# Tuning an antibody Fv against a cupin superfamily enzyme

A tryptophan on a β-strand marks this site on the target, a cupin superfamily enzyme from Gammaproteobacteria. Around it lie other aromatic rings, a proline and several acidic side chains. The binder is an antibody Fv with chains VH and VL, each numbered sequentially rather than by an antibody scheme.

Target: MPEIKIVKNPTEDFLKQIGVASWETWDCPVTEFRLDFDETEKAYILEGEIVVTPDGAASVTIVPGDYVEFPAGLKSMWRVTKQLKKHYSYD

Starting design: VH: QVQLQESGPGLVKPSETLSLTCAVSGYSIKDLPLLGWIRQPPGKGLEWIGSILTNGITDYNPSLKSRVTISVDTSKNQFSLKLSSVTAADTAVYYCAGGGLGPRAKTNWGQGTLVTVSS VL: QSVLTQPPSVSAAPGQKVTISCSGSSSSTNFYGFSWYQQLPGTAPKRLIYDSSRRPSGIPDRFSGSKSGTSATLGITGLQTGDEADYYCGTYLSSLSWVFGGGTKLEIK

In silico complex, binder last:
């Protein structure tokens, strides 16, 4: 079972070291959809809220200030409960 | 395997409403959260018309917004386009499209249907 | 025209390399991931590149994409006569709002 990694409110030094400011951005309105990951996605949540339910596992709630890794092989249901904006990278 | 198929009249008179339906097969439309319409006038480029989420949230090309309505009917596994007050400038191949959300989401296109606006 | 500007046409000989540019308007700051589409005559567009540089399964690696600021580039190497087509860039400006470039005709001669 691939696990979602969450780091709450990482330091500015950490974010600078991994280059979050140069990552692409993505937004999403309030909605619900399946999202399966072929590759690990690193993300930093700027706005909004998502409830991510991995198949066969308990849901997790992800909020602004969270650094998240969605591991390769994750199959999940996303419920965006507040308009989402995030940085993301697959590198 | 997701398949999208446009249907509707191929000939529409000026000032009338162009009405197209996109039938989705191989998947429940609920599993294609982002749906949309694109058109291409003969010999010209692609023009996004508008998008709809299956929960009803829409966005439309500003140049067409006053004349366009996109709707979804999950019980019929279909979504539709209505474009009012057409002129010859609305003659185009119309494509429906649908897919997931996200920067890496797959997008599926229909094969397109020509709609001619002519007296 | 659109917020994305492409040259109307480019040409090159078989076996050569070509690049097609897609220049974003400086008045728009929210260009998310770029896509590139190939359209052969009489067919629906086929996606060659998504998320600015990624290829869908089945697209050969002689097609490449890149992004720099608000601009994107499609590269095609080892040109073949079957590559003669119209090429469109596209991106979204908001979560649901899409835009296409005006298209570039690639002529192989």
């Amino acid at each position: 079972m691939p696990e979602i990694k969450i780091v709450k409110n990482p330091t500015e030094d950490f974010l600078k070291q991994i280059g979050v400011a140069s990552w692409e951005t993505w937004d999403c309105p309030v909605t619900e959809f399946r999202l399966d990951f072929d590759e690990t996605e690193k993300a930093y949540i700027l706005e909004g809220e998502i409830v991510v339910t991995p198949d066969g596992a308990a849901s997790v709630t992800i909020v602004p200030g969270d650094y998240v890794e969605f591991p390769a092989g994750l199959k999940s249901m996303w419920r965006v409960t507040k308009q989402l904006k995030k940085h993301y990278s697959y590198d | 395997q997701v398949q999208l198929q446009e249907s509707g009249p191929g000939l529409v008179k000026p000032s009338e409403t162009l009405s197209l339906t996109c039938a989705v097969s191989g998947y429940s439309i609920k599993d294609l959260p982002l749906l949309g319409w694109i058109r291409q006038p003969p010999g010209k480029g692609l023009e996004w018309i508008g998008s709809i989420l299956t929960n009803g949230i829409t966005d439309y090309n500003p140049s067409l917004k006053s004349r366009v309505t996109i709707s979804v009917d999950t019980s019929k596994n279909q979504f539709s386009l209505k474009l009012s007050s057409v002129t010859a400038a609305d003659t185009a191949v119309y494509y429906c499209a649908g897919g997931g959300l996200g920067p890496r989401a797959k997008t599926n296109w229909g094969q397109g249907t020509l709609v001619t606006v002519s007296s | 025209q659109s917020v994305l500007t492409q040259p109307p046409s480019v040409s090159a000989a078989p076996g050569q390399k070509v690049t097609i540019s897609c220049s974003g308007s400086s008045s728009s700051t929210n260009f998310y991931g770029f896509s590139w589409y190939q359209q052969l005559p009489g067919t629906a567009p086929k996606r060659l590149i998504y998320d600015s540089s990624r290829r869908p399964s089945g697209i050969p690696d002689r097609f490449s994409g890149s992004k720099s600021g608000t601009s994107a580039t499609l590269g095609i190497t080892g040109l073949q006569t079957g590559d003669e087509a119209d090429y469109y860039c596209g991106t979204y400006l908001s979560s649901l709002s899409w835009v296409f470039g005006g298209g570039t005709k690639l002529e192989i001669k």

All structures and outcomes here are computed, not measured, and each effect rests on a prediction model's assessment of the interface.

At the start, VH CDR-H3 meets target W26, F33, E39, Y88 and Y90, while VH CDR-H2 covers target P29 to T31. VL reaches target E24 to D27, as well as E39 and Y88. Each trial alters the best design so far, called the baseline.

## Trial 1: VH G102Q / VL R54K

With VH G102Q / VL R54K, the predicted interface is likely as good as the baseline's. In CDR-H3, VH G102 only grazes target W26, whereas glutamine rests against target L35 and hydrogen-bonds to target Y90. In CDR-L2, the lysine loses the salt bridge that VL R54 makes with target E39. Gain and loss may cancel, and neither change is kept.

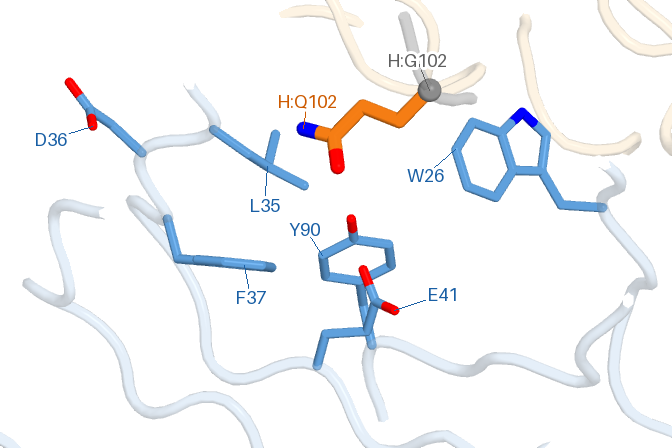
VH G102Q near target W26, L35 and Y90, with the old side chain gray, the new one orange and target residues blue. Only one of the repeated predictions is pictured each time, with dashes for its possible hydrogen bonds; the discussion ignores those that don't recur across predictions.

## Trial 2: VH G102D/P103M

Once VH G102D/P103M is made, the modelled interaction is undermined. VH P103 sits against target W26 and Y88, but methionine finds no lasting partner, and the aspartate only skims the surface. The binder shifts, and VH R104 loses its contacts with target E39 and Y90. Proline's rigid ring may help hold the loop in place, and an added acid may suit this acidic site poorly. The baseline stays.

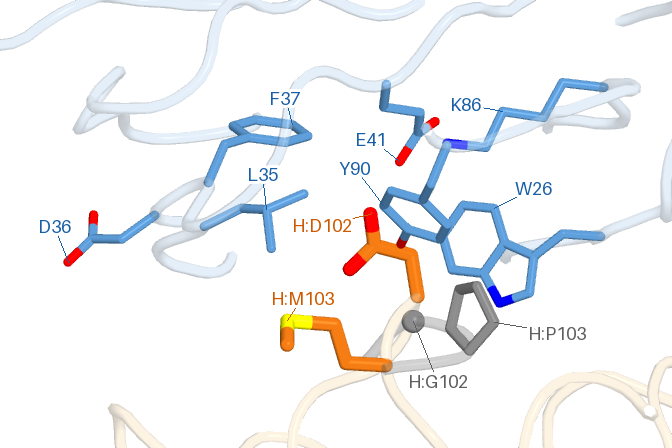
VH G102D/P103M with target W26, L35, E41 and Y90.

## Trial 3: VH L101S/P103R

When you put VH L101S/P103R into the binder, predicted affinity falls sharply. In the baseline, VH L101 lies against target F33, and VH P103 against target W26 and Y88. The variant cannot be placed reliably, so its contacts are unknown. Putting polar groups where nonpolar ones meet aromatic rings is a plausible cause, and the pair is dropped.

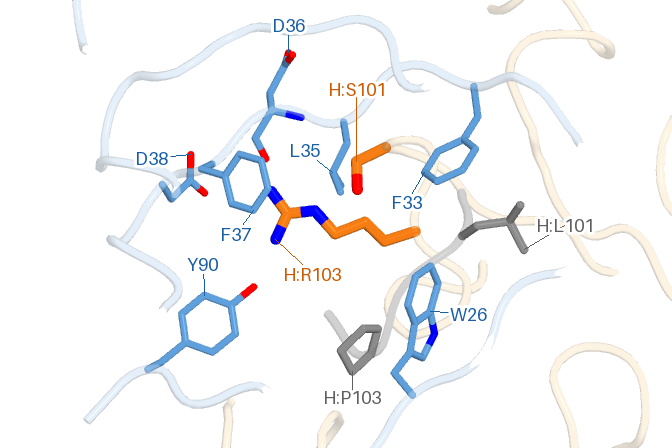
VH L101S/P103R laid onto the earlier design's pose, near target W26, F33 and Y90.

## Trial 4: VH G102L/R104L

In predicted binding, VH G102L/R104L makes the binder inferior to the baseline. VH L102 gains contact with target W26 and W78. However, VH L104 cannot replace arginine's salt bridge to target E39 and hardly reaches target Y90. The new nonpolar contact apparently fails to make up for the arginine, and both changes are discarded.

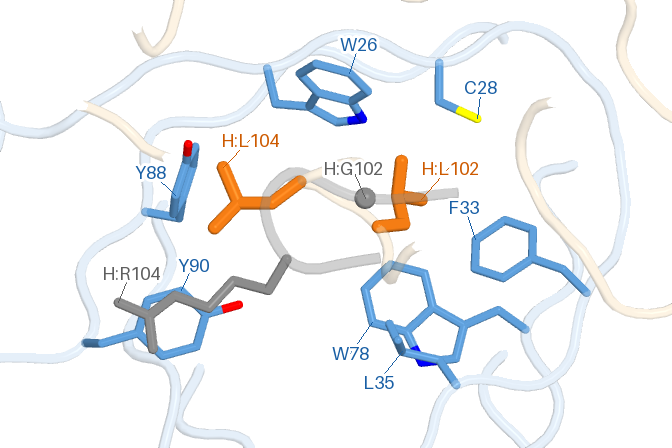
VH G102L/R104L among target W26, W78 and Y90.

## Trial 5: VL Y92F/S94Y

With VL Y92F/S94Y, the predicted interface is likely worse than the baseline's. In CDR-L3, position 92 has no stable target contact with either ring, and position 94 only brushes target D27 before and after. Neighbouring VL S95 loses a hydrogen bond to target D27, which suggests an indirect cost. The baseline stands.

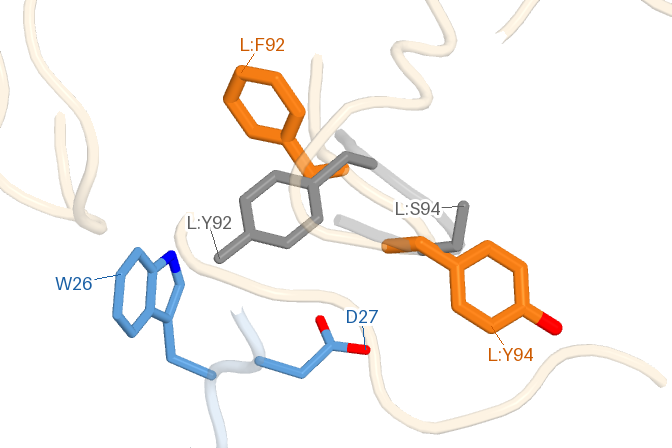
VL Y92F/S94Y beside target W26 and D27.

## Trial 6: VL G33N/Y92R

Once VL G33N/Y92R is made, the modelled interaction is strengthened. Neither original residue holds the target. Afterwards, VL N33 in CDR-L1 just reaches target E24, VL R92 still has no settled partner, and the backbone of VH L101 gains a hydrogen bond to target W26. These contacts explain little, though added positive charge may complement the acidic site. Both changes enter the baseline.

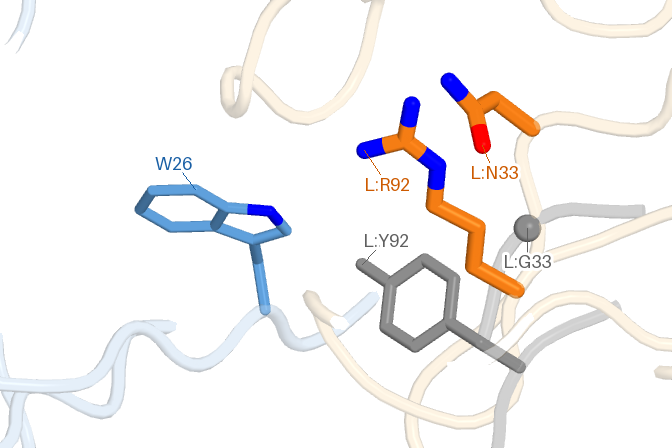
VL G33N/Y92R with target W26.

## Trial 7: VL S97T/W98L

When you put VL S97T/W98L into the binder, predicted affinity holds. These CDR-L3 positions make no consistent contact with the target before or after, which may be why even losing a bulky tryptophan is tolerated. The changes are not adopted.

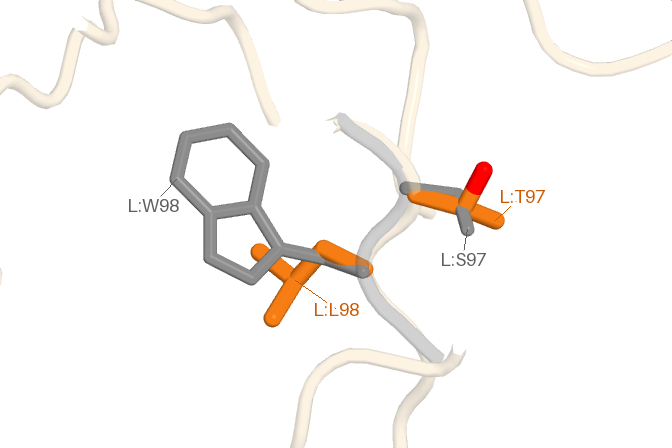
VL S97T/W98L, with no target residue near enough to draw.

## Trial 8: VH G102S / VL L96Y

For binding the target, VH G102S / VL L96Y is expected to be inferior to the baseline. The serine settles against target L35, which glycine only brushes, and the tyrosine meets target P29 just as leucine does. The contacts do not account for the decline, and the pair is set aside.

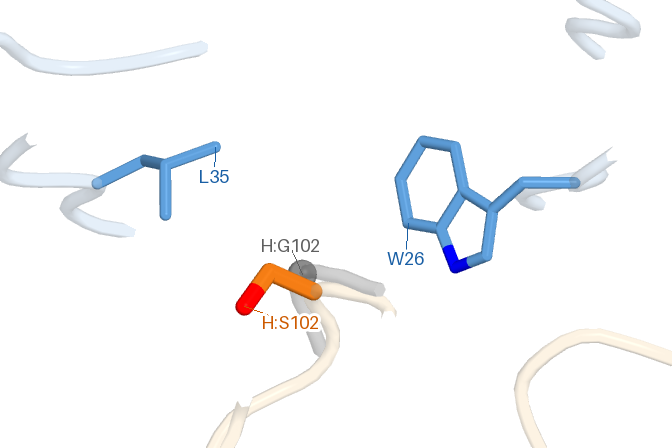
VH G102S next to target W26 and L35.

## Trial 9: VH N55Y/P103V

With VH N55Y/P103V, the predicted interface is likely poorer than the baseline's. In CDR-H2, VH N55 hydrogen-bonds to target T31 and the backbone of target V30, and tyrosine does neither. Valine keeps proline's contacts with target W26 and Y88 and adds target Y90, but VH L101 loses its backbone bond to target W26. The missing hydrogen bonds may outweigh the extra packing. Neither change is kept.

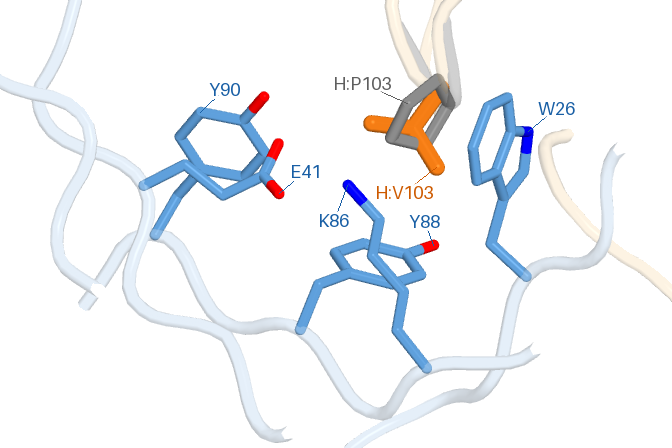
VH P103V among target W26, Y88 and Y90.

## Trial 10: VH L101N / VL T29Q

Once VH L101N / VL T29Q is made, the modelled interaction is weakened. VL position 29 has no stable target contact in either form. VH N101 still lies against target F33, but a polar amide is probably a poorer partner for that ring than leucine, and the backbone bond to target W26 disappears. The baseline is unchanged.

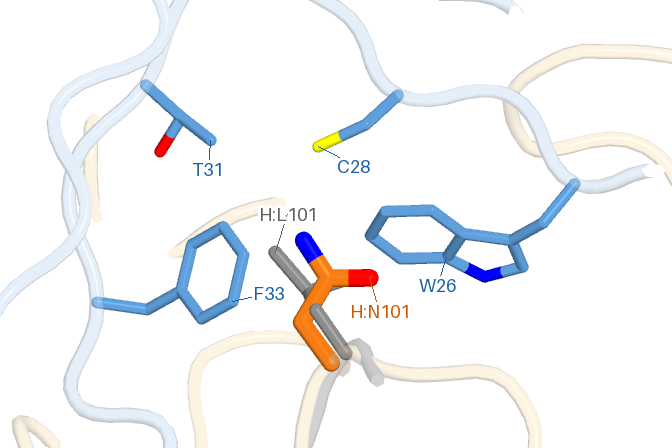
VH L101N with target W26, C28, T31 and F33.

## Trial 11: VH L32F/D59S

When you put VH L32F/D59S into the binder, predicted affinity rises. In CDR-H1, phenylalanine reaches target R34, where leucine has no firm contact. Adjacent VH D31 now also leans on target R34, and their backbones share a hydrogen bond. VH position 59 stays out of contact, although removing an acid could help against an acidic site. The wider footprint is a plausible explanation, but the two effects cannot be separated. Both changes are carried forward.

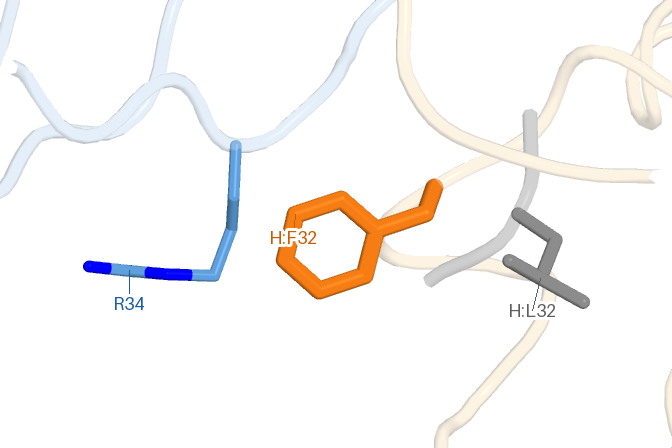
VH L32F beside target R34.

## Trial 12: VL F31W/D51I

In predicted binding, VL F31W/D51I leaves the binder on par with the baseline. The tryptophan only grazes target E24, little more than phenylalanine offers, and isoleucine cannot make the hydrogen bond from VL D51 to target Y88. A new salt bridge between VH R104 and target D38 may compensate. The baseline is retained.

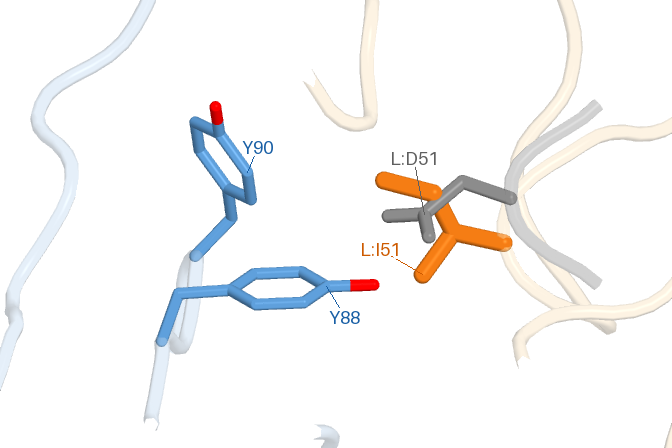
VL D51I near target Y88 and Y90.

## Trial 13: VH K30N/L101E

With VH K30N/L101E, the predicted interface is likely far worse than the baseline's. VH position 30 remains at the fringe, while glutamate gives up leucine's contact with target F33. The VH D31 backbone bond and VH F32 packing at target R34 both go, and VH P103 moves from target W26 to L35. A charge at this nonpolar patch probably unsettles both loops. The pair is dropped.

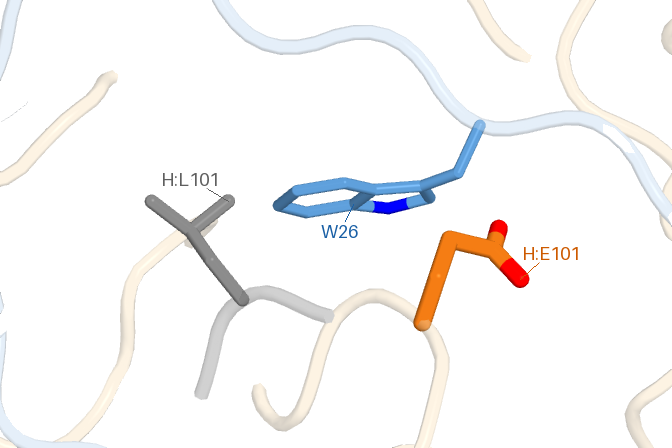
VH L101E near target W26, with the old binder laid onto the new pose.

## Trial 14: VH N55M/L101V

Once VH N55M/L101V is made, the modelled interaction is severely undermined. Methionine lies along target T31 and E32 but loses asparagine's hydrogen bonds to target V30 and T31. Valine keeps target F33 and adds target W26, while VL D51 loses its bond to target Y88. Packing seems a poor substitute for these polar links, though the shorter, β-branched valine may also contribute. Neither change is kept.

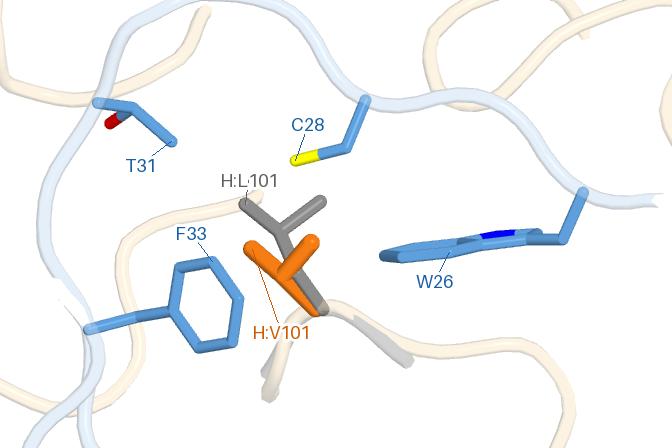
VH L101V with target W26, C28, T31 and F33.

## Trial 15: VH L101Y / VL R92S

When you put VH L101Y / VL R92S into the binder, predicted affinity falls. Tyrosine extends leucine's contact with target F33 to target W26 and C28. Serine loses arginine's light touch on target T25 and W26, and VL D51 again loses its bond to target Y88. The larger ring or the missing positive charge could be responsible, so touching more residues is no guarantee of a gain. The baseline stays.

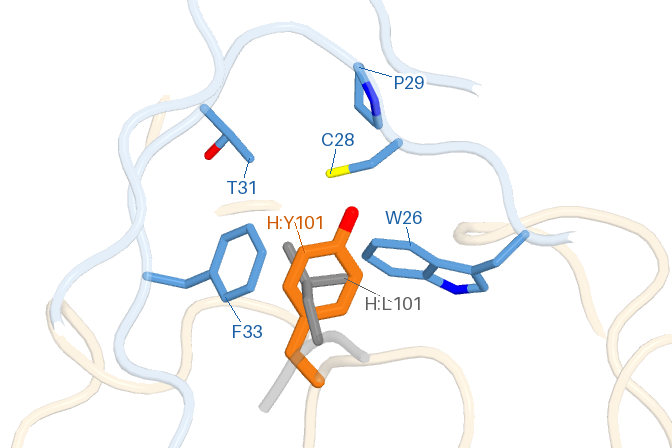
VH L101Y among target W26, C28 and F33.

## Trial 16: VH L35G / VL Y32N

For binding the target, VH L35G / VL Y32N is expected to be superior to the baseline. VL Y32 lies against target T25 to D27 in the starting design, but has no stable contact in this baseline. The smaller asparagine hydrogen-bonds to target T25, and VH L101 gains packing against target W26. VH position 35 holds no target residue before or after, so any effect there is presumably indirect, perhaps by giving CDR-H3 room. Both changes are kept.

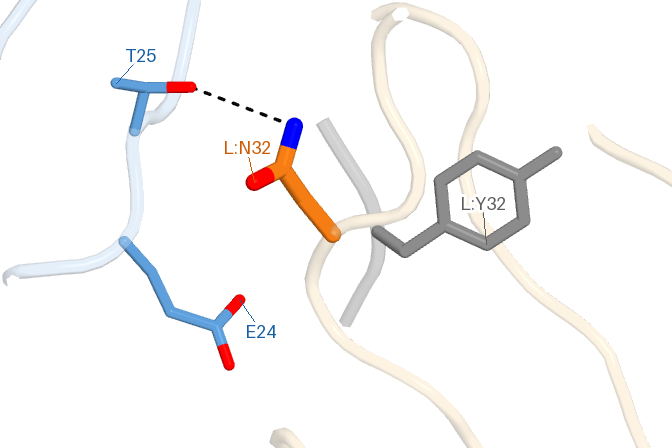
VL Y32N beside target E24 and T25.

## What this target wants from a binder

The best design comes from trial 16 and combines VH L32F/L35G/D59S with VL Y32N/G33N/Y92R. It is predicted to bind far better than the start, and its interface is modelled with confidence.

Final design: VH: QVQLQESGPGLVKPSETLSLTCAVSGYSIKDFPLGGWIRQPPGKGLEWIGSILTNGITSYNPSLKSRVTISVDTSKNQFSLKLSSVTAADTAVYYCAGGGLGPRAKTNWGQGTLVTVSS VL: QSVLTQPPSVSAAPGQKVTISCSGSSSSTNFNNFSWYQQLPGTAPKRLIYDSSRRPSGIPDRFSGSKSGTSATLGITGLQTGDEADYYCGTRLSSLSWVFGGGTKLEIK

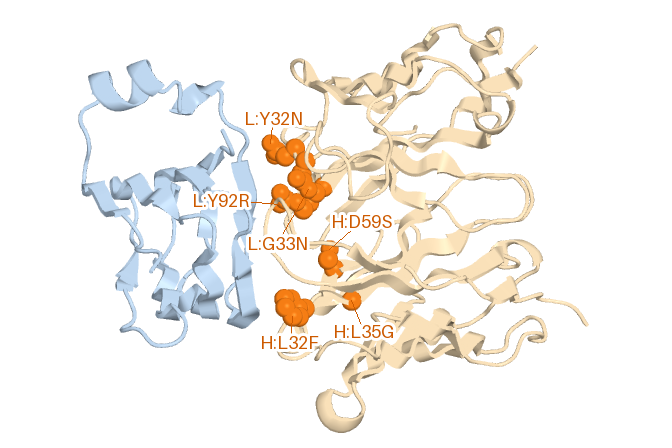
The whole final complex, with the target pale blue, the binder pale orange and side chains that differ from the start as orange spheres.

At the aromatic patch, the predictions favor moderately sized nonpolar side chains: VH L101 against target W26 and F33, and VH P103 against target W26 and Y88. VH P33 adds packing at target F33, as VH L53 and I57 do at target P29. An aromatic VH F32 and the backbone of VH D31 extend the interface to target R34.

Around that patch, they favor small hydrogen-bonding residues: VH N55 at target V30, and VL N32, D51 and S95 at target T25, Y88 and D27 respectively. VL S52 and the backbone of VL N33 bond to target E24. Arginines complement the acids, with VH R104 and VL R54 pairing with target E39, and VL R92, in the final model, with target D27.

The predictions argue against polar or charged residues at VH 101, replacing VH P103, and giving up the polar links of VH N55 or R104. No variant with a side chain at VH 102 improves on its baseline. Because every change is tested in a pair, these preferences for individual positions remain inferences.